# Mutating a minibinder against an Algoriphagus lipocalin-like protein

The target is a lipocalin-like protein from Algoriphagus.

Target sequence: MNQVLFYFLVYVQFIHPNSERIIGKWDLISSGTIESIKNSDGYLLSDLKTQTLANEMFQVALDSVFYEFKKDTLIYQDVAVPEGQMPVKTITRKAIWTLHGDTLMVKELERNYFRTYVVNTIGKDSLSLYPIIDNKANFKGGYTFIRVSINK

Starting binder sequence: SEEEVERLLLKVLYLFMRIFKVLQRIDHREPPSPEDPDAEGSEFDEETQERINRRLTRELEETVREHNRAQRELDEERRRTGGGR

All structures and binding effects described here were computed, and none was measured.

## D27->Y

With D27->Y, predicted binding was unchanged. The aspartate, in the binder's first helix, had hydrogen-bonded to target T33. Tyrosine bonded to target S36 instead, lay against T33, K140 and G141, and kept the backbone hydrogen bond to N138. The new contacts apparently just replaced the old, and the starting design remained the parent.

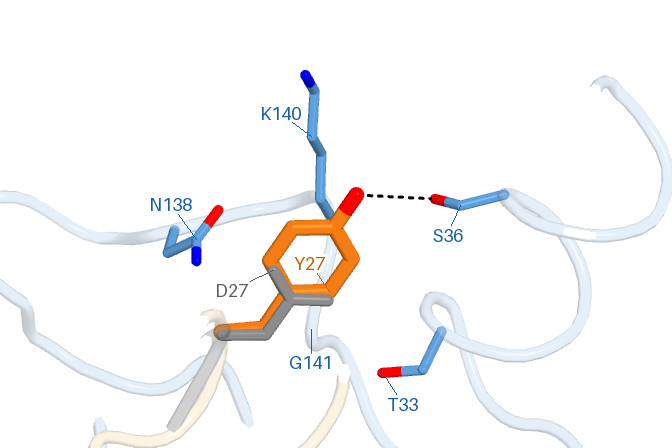
D27->Y, with the old side chain in gray, the new one in orange, and target T33, S36, N138, K140 and G141 in blue. These views use one predicted model apiece and draw its polar contacts as dashes; the text goes by what most predictions agree on, which may be fewer bonds.

## L9->R

The modelled interface improved with L9->R. Leucine, early in the first helix, had rested against target T50 and L53. Arginine gave up L53 but formed a salt bridge with target D47 and a hydrogen bond to T50. This edge of the site is polar, and the new bonds probably outweighed the nearby positive charge of target K49. The mutant became the parent.

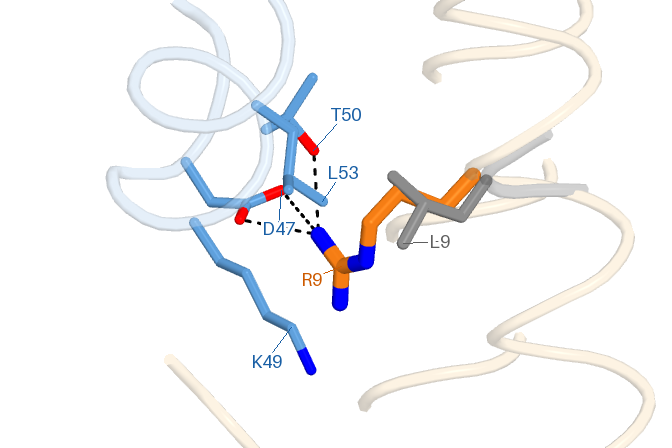
L9->R beside target D47, K49, T50 and L53.

## F20->N

Predicted binding was sharply reduced by F20->N. The phenylalanine, midway along the first helix, had sat against target T33, I34 and I37. The mutant could not be placed reliably on the target, so its contacts are unknown. A small polar amide is a poor substitute for a ring against isoleucines, which suggests that a hydrophobic anchor was lost. F20 stayed.

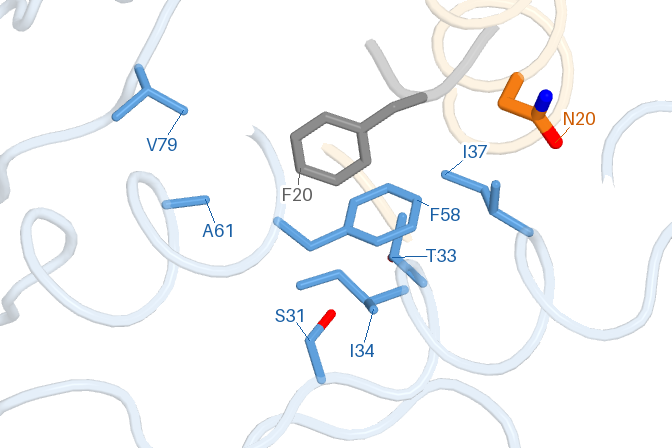
F20->N among target S31, T33, I34, I37, F58, A61 and V79.

## R9->E + Y14->H

Under R9->E + Y14->H, the modelled interface deteriorated. Glutamate made a salt bridge with target K49 and touched L53, but lost arginine's bonds to D47 and T50. Binder Y14 had spread across target V81, E83, G84 and M86 and hydrogen-bonded to the G84 backbone, whereas the smaller histidine reached only V81. Either loss could have been responsible, and the pair was dropped.

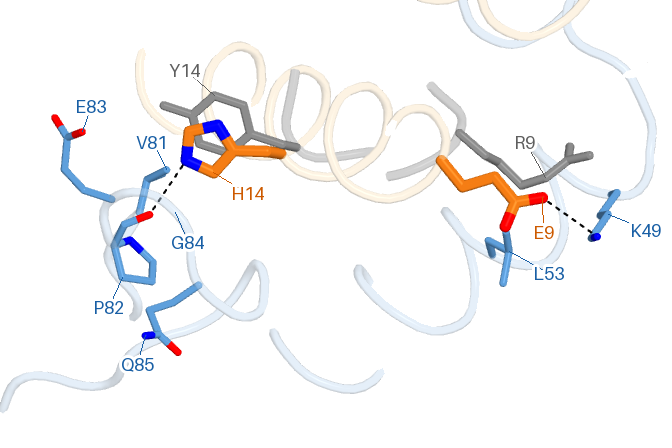
R9->E + Y14->H with target K49, L53 and the stretch from V81 to Q85.

## L13->H + E30->D

The mutant L13->H + E30->D showed a large reduction in predicted binding. Binder L13 had nestled against L53, A54 and M57 on a target helix. E30, in the binder's loop, had hydrogen-bonded to target Y143 while lying near the similarly charged D78. The mutant had no trustworthy binding pose. A polar histidine on that greasy patch is a plausible cause, but the shorter acid at position 30 may also have mattered. Neither was kept.

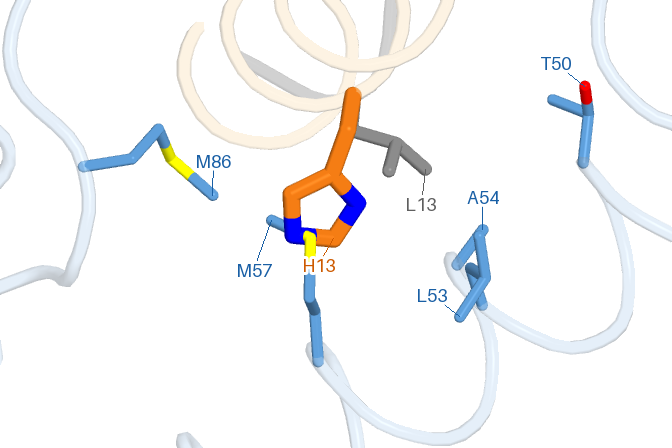
L13->H near target T50, L53, A54, M57 and M86, with the mutant laid onto the parent's pose.

## R9->L + F16->M

Combining R9->L + F16->M made the modelled interface deteriorate badly. Leucine returned to target T50 and L53, without arginine's polar bonds. Binder F16 had fitted among target I37, G42, Y43 and A54, and methionine retained only Y43. Undoing the earlier gain at position 9 presumably explains part of the drop, and a flexible chain filling the ring's space poorly may explain the rest. The parent stood.

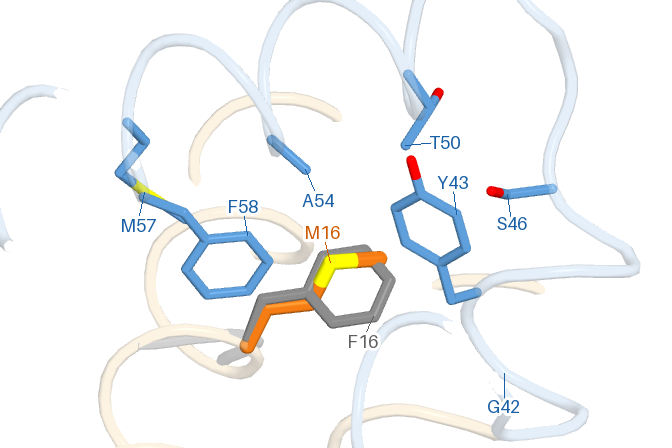
F16->M surrounded by target G42, Y43, S46, T50, A54, M57 and F58.

## E35->D

E35->D made no real difference to predicted binding. Neither acid held a lasting contact with the target from this position in the binder's loop, so shortening the side chain probably had little to disturb. E35 was retained.

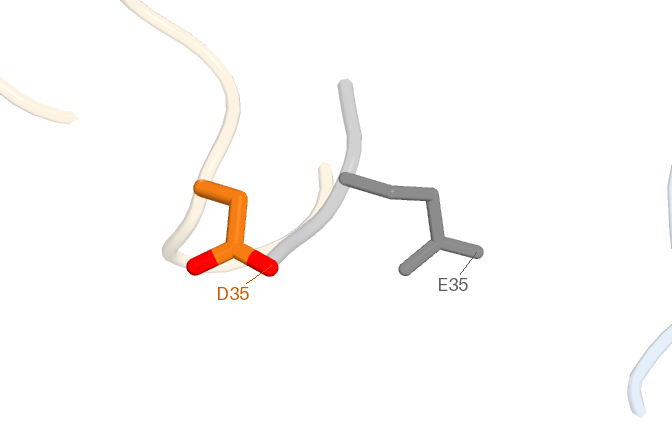
E35->D, with the old binder laid onto the new pose and no target residue near enough to draw.

## R29->N

After R29->N, the modelled interface held steady. In the binder's loop, arginine had made a salt bridge with target D134 and a backbone hydrogen bond to Y113, and had leaned on I133. Asparagine kept only the I133 contact. The salt bridge thus seemed dispensable, perhaps because water competes well for charges at a rim. The mutation was not adopted.

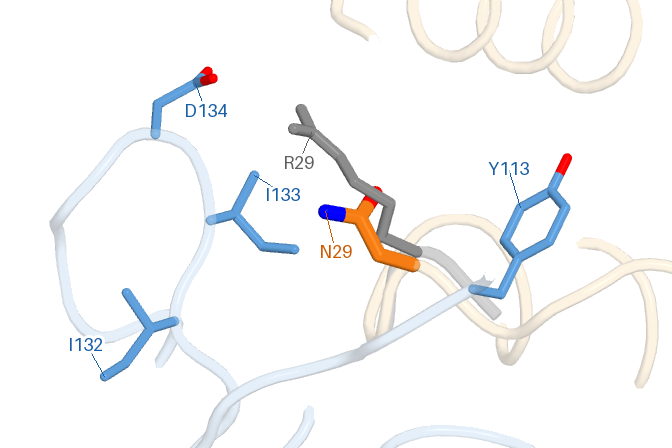
R29->N next to target Y113, I132, I133 and D134.

## I19->W

Predicted binding stayed level with I19->W. Isoleucine had touched target I37 from the first helix, and tryptophan reached both I37 and S40. Meanwhile binder F20 lost its own contact with I37, so the added bulk may simply have redistributed the packing. The parent kept I19.

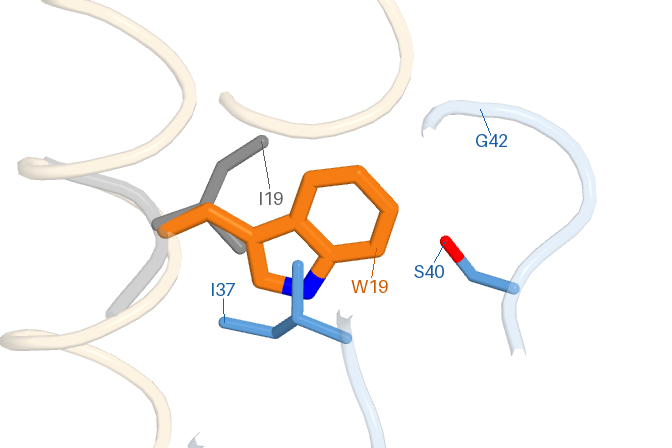
I19->W alongside target I37, S40 and G42.

## R9->Q + L74->R

With R9->Q + L74->R, the modelled interface improved. Glutamine gave up the salt bridge to target D47, but kept the hydrogen bond to T50, regained L53 and put no positive charge beside K49. In the second helix, binder L74 had only grazed target D47 and T50, and its arginine replacement made no persistent contact. Elsewhere, binder V12 met target T50 and binder F16 reached target F58.

Glutamine may suit this spot by combining leucine's packing with arginine's hydrogen bond. Neither mutation was tested alone, however, so the gain belongs to the pair. Both were carried forward in the new parent.

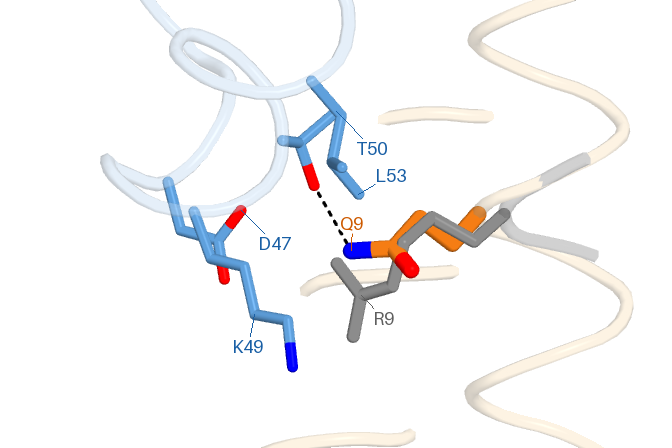
R9->Q beside target D47, K49, T50 and L53.

## Y14->Q

Y14->Q left predicted binding about where it was. Tyrosine had covered target V81 and E83, while glutamine lay against M86. Both hydrogen-bonded to the backbone of target G84, which the earlier histidine had not done. Reaching that backbone may matter more than having a ring, although histidine was only tried with a second mutation. Y14 remained.

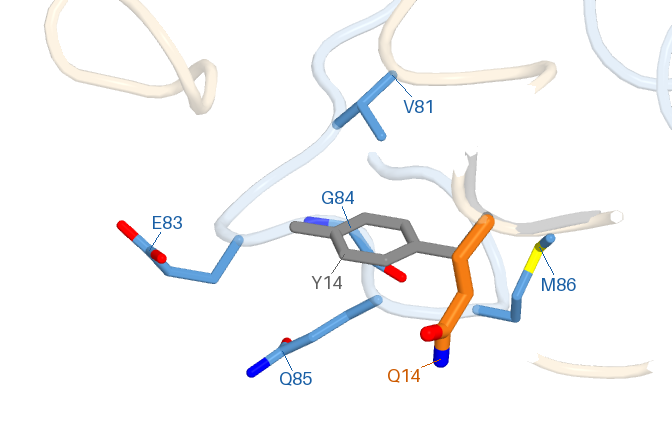
Y14->Q against target V81, E83, G84, Q85 and M86.

## E35->Y

The modelled interface was no better or worse for E35->Y. In this parent the loop glutamate touched target I91, and tyrosine did the same. Binder Q24 lost its hydrogen bond to target Y143, and binder H28 let go of target Y117, with no evident net cost. Position 35 again looked permissive, and the parent was kept.

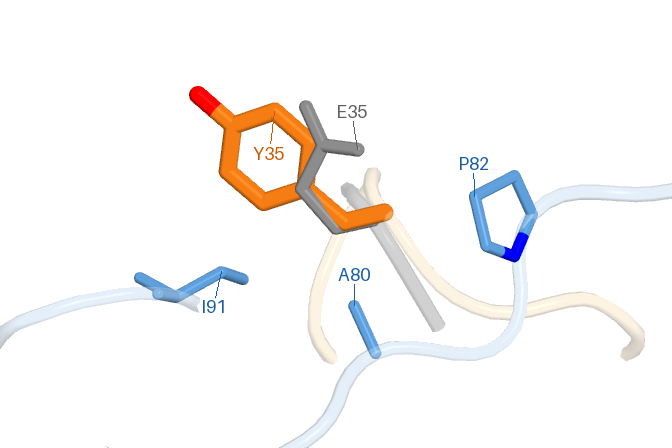
E35->Y near target A80, P82 and I91.

## M17->I

For M17->I, predicted binding was essentially unchanged. Methionine had extended from the first helix to target M57, F58 and V81. The branched isoleucine kept M57 and V81 and traded F58 for V88. This nonpolar patch seems to accept hydrophobic side chains of different shapes. M17 stayed in place.

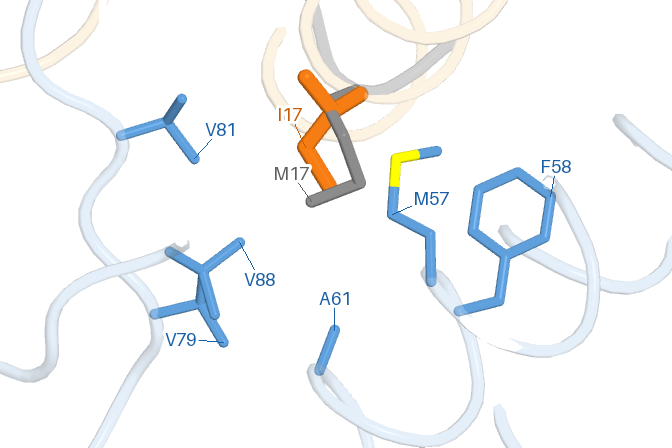
M17->I among target M57, F58, A61, V79, V81 and V88.

## H28->T + N68->A

The pair H28->T + N68->A had no appreciable effect on the modelled interface. At the end of the first helix, histidine had hydrogen-bonded to target Y117, Y143 and the G141 backbone, and had touched P131. Threonine kept P131 and bonded to target Y113 instead. In the second helix, alanine lost N68's hydrogen bond to the backbone of target L45. The contacts do not explain why so much could be lost at so little cost. Neither mutation was taken forward.

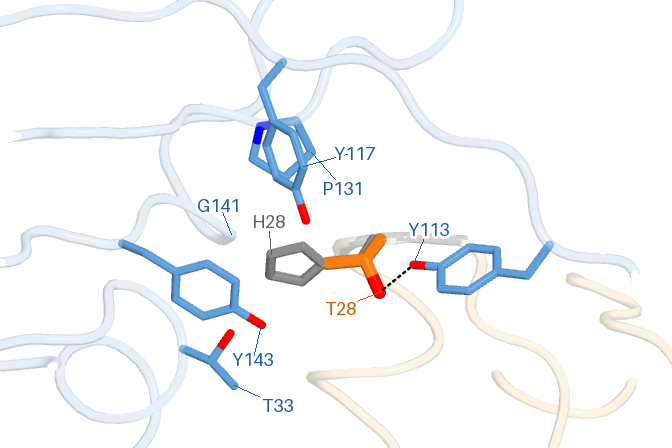
H28->T with target T33, Y113, Y117, P131, G141 and Y143.

## F16->K + L60->W

F16->K + L60->W reduced predicted binding. Lysine still ran along target I37, Y43 and F58, but lost the ring's contacts with G42 and A54. In the second helix, tryptophan extended L60's contact with target G42 to Y43 and L45. A charge in the largely nonpolar pocket at position 16 is a likely liability, though the tryptophan's effect cannot be separated from it. The pair was discarded.

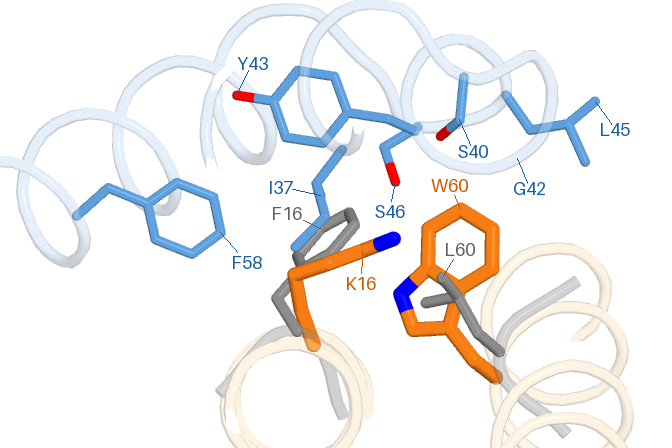
F16->K + L60->W with target I37, S40, G42, Y43, L45, S46 and F58.

## R29->E + E30->F

The modelled interface deteriorated on introducing R29->E + E30->F. The binder's loop lost the salt bridges from R29 to target D134 and from E30 to target R111. Its contacts also shifted: the new glutamate hydrogen-bonded to target S31 and T33, and phenylalanine settled against target V65, Y67, D78 and Y143. Since R29->N had been tolerated, losing the D134 bridge is unlikely to be the whole explanation. The rearranged loop may have fitted less well overall, and the parent was retained.

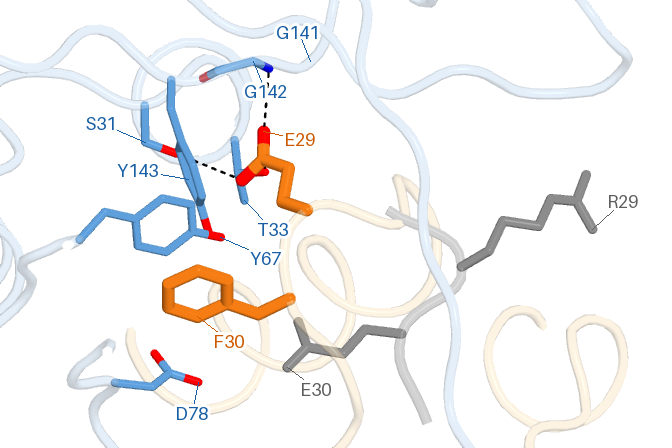
R29->E + E30->F with target S31, T33, Y67, D78, G141, G142 and Y143, the old binder laid onto the new pose.

## D27->R

Predicted binding was unchanged by D27->R, despite the reversed charge. Aspartate's hydrogen bonds to target T33 and N138 gave way to bonds with target S36 and the backbones of G32 and K140. Together with the tyrosine mutant, this suggests that the polar surface here offers alternative partners to very different side chains. D27 was kept.

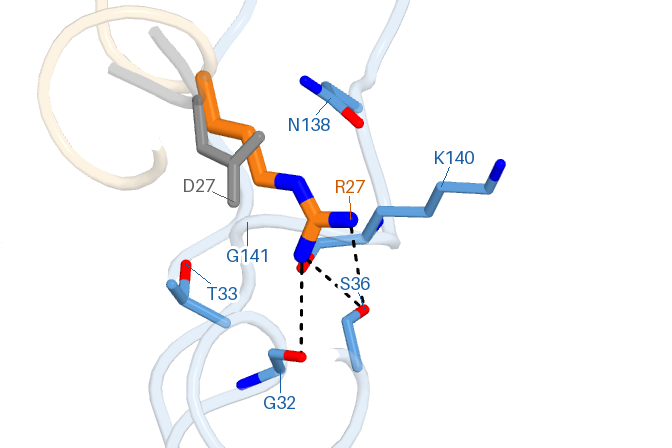
D27->R near target G32, T33, S36, N138, K140 and G141.

## The final design

The best design was the R9->Q + L74->R mutant, which differed from the start by L9->Q + L74->R. Its predicted binding was greatly improved over the starting design, and its interface was modelled with confidence.

Final binder sequence: SEEEVERLQLKVLYLFMRIFKVLQRIDHREPPSPEDPDAEGSEFDEETQERINRRLTRELEETVREHNRAQRERDEERRRTGGGR

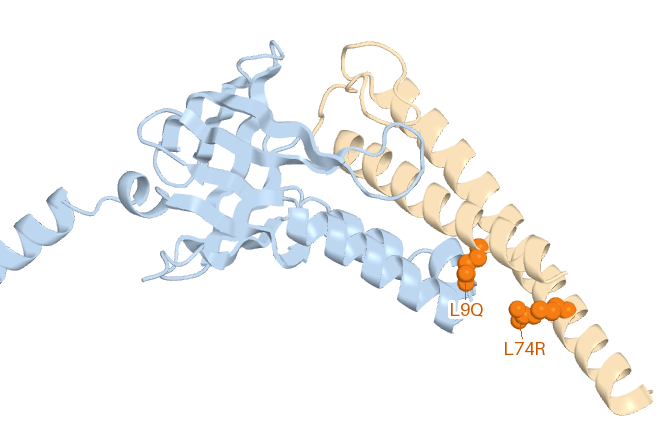
The final complex, with the target in pale blue, the binder in pale orange and the side chains that differ from the start as orange spheres.

## What this target wants from a binder

The predictions favor a hydrophobic face on the binder's first helix. The clearest case is F20, against target T33, I34 and I37. They also favor keeping L13 against target L53, A54 and M57, and F16 in the pocket lined by target I37, Y43 and F58, though both were only changed in pairs. Position 17 accepted methionine or isoleucine.

At binder position 9, the favored side chains are long and able to hydrogen-bond to target T50: arginine, or glutamine in combination with R74. At position 14, tyrosine and glutamine both reached the target's G84 backbone and fared alike. Binder positions 19, 27, 28, 29 and 35 tolerated substitutions without a predicted gain.

The predictions argue against polar or charged residues at positions 13, 16 and 20, and against giving up the ring at 16. Replacing E30 also calls for caution, since both double mutants that did so had reduced predicted binding.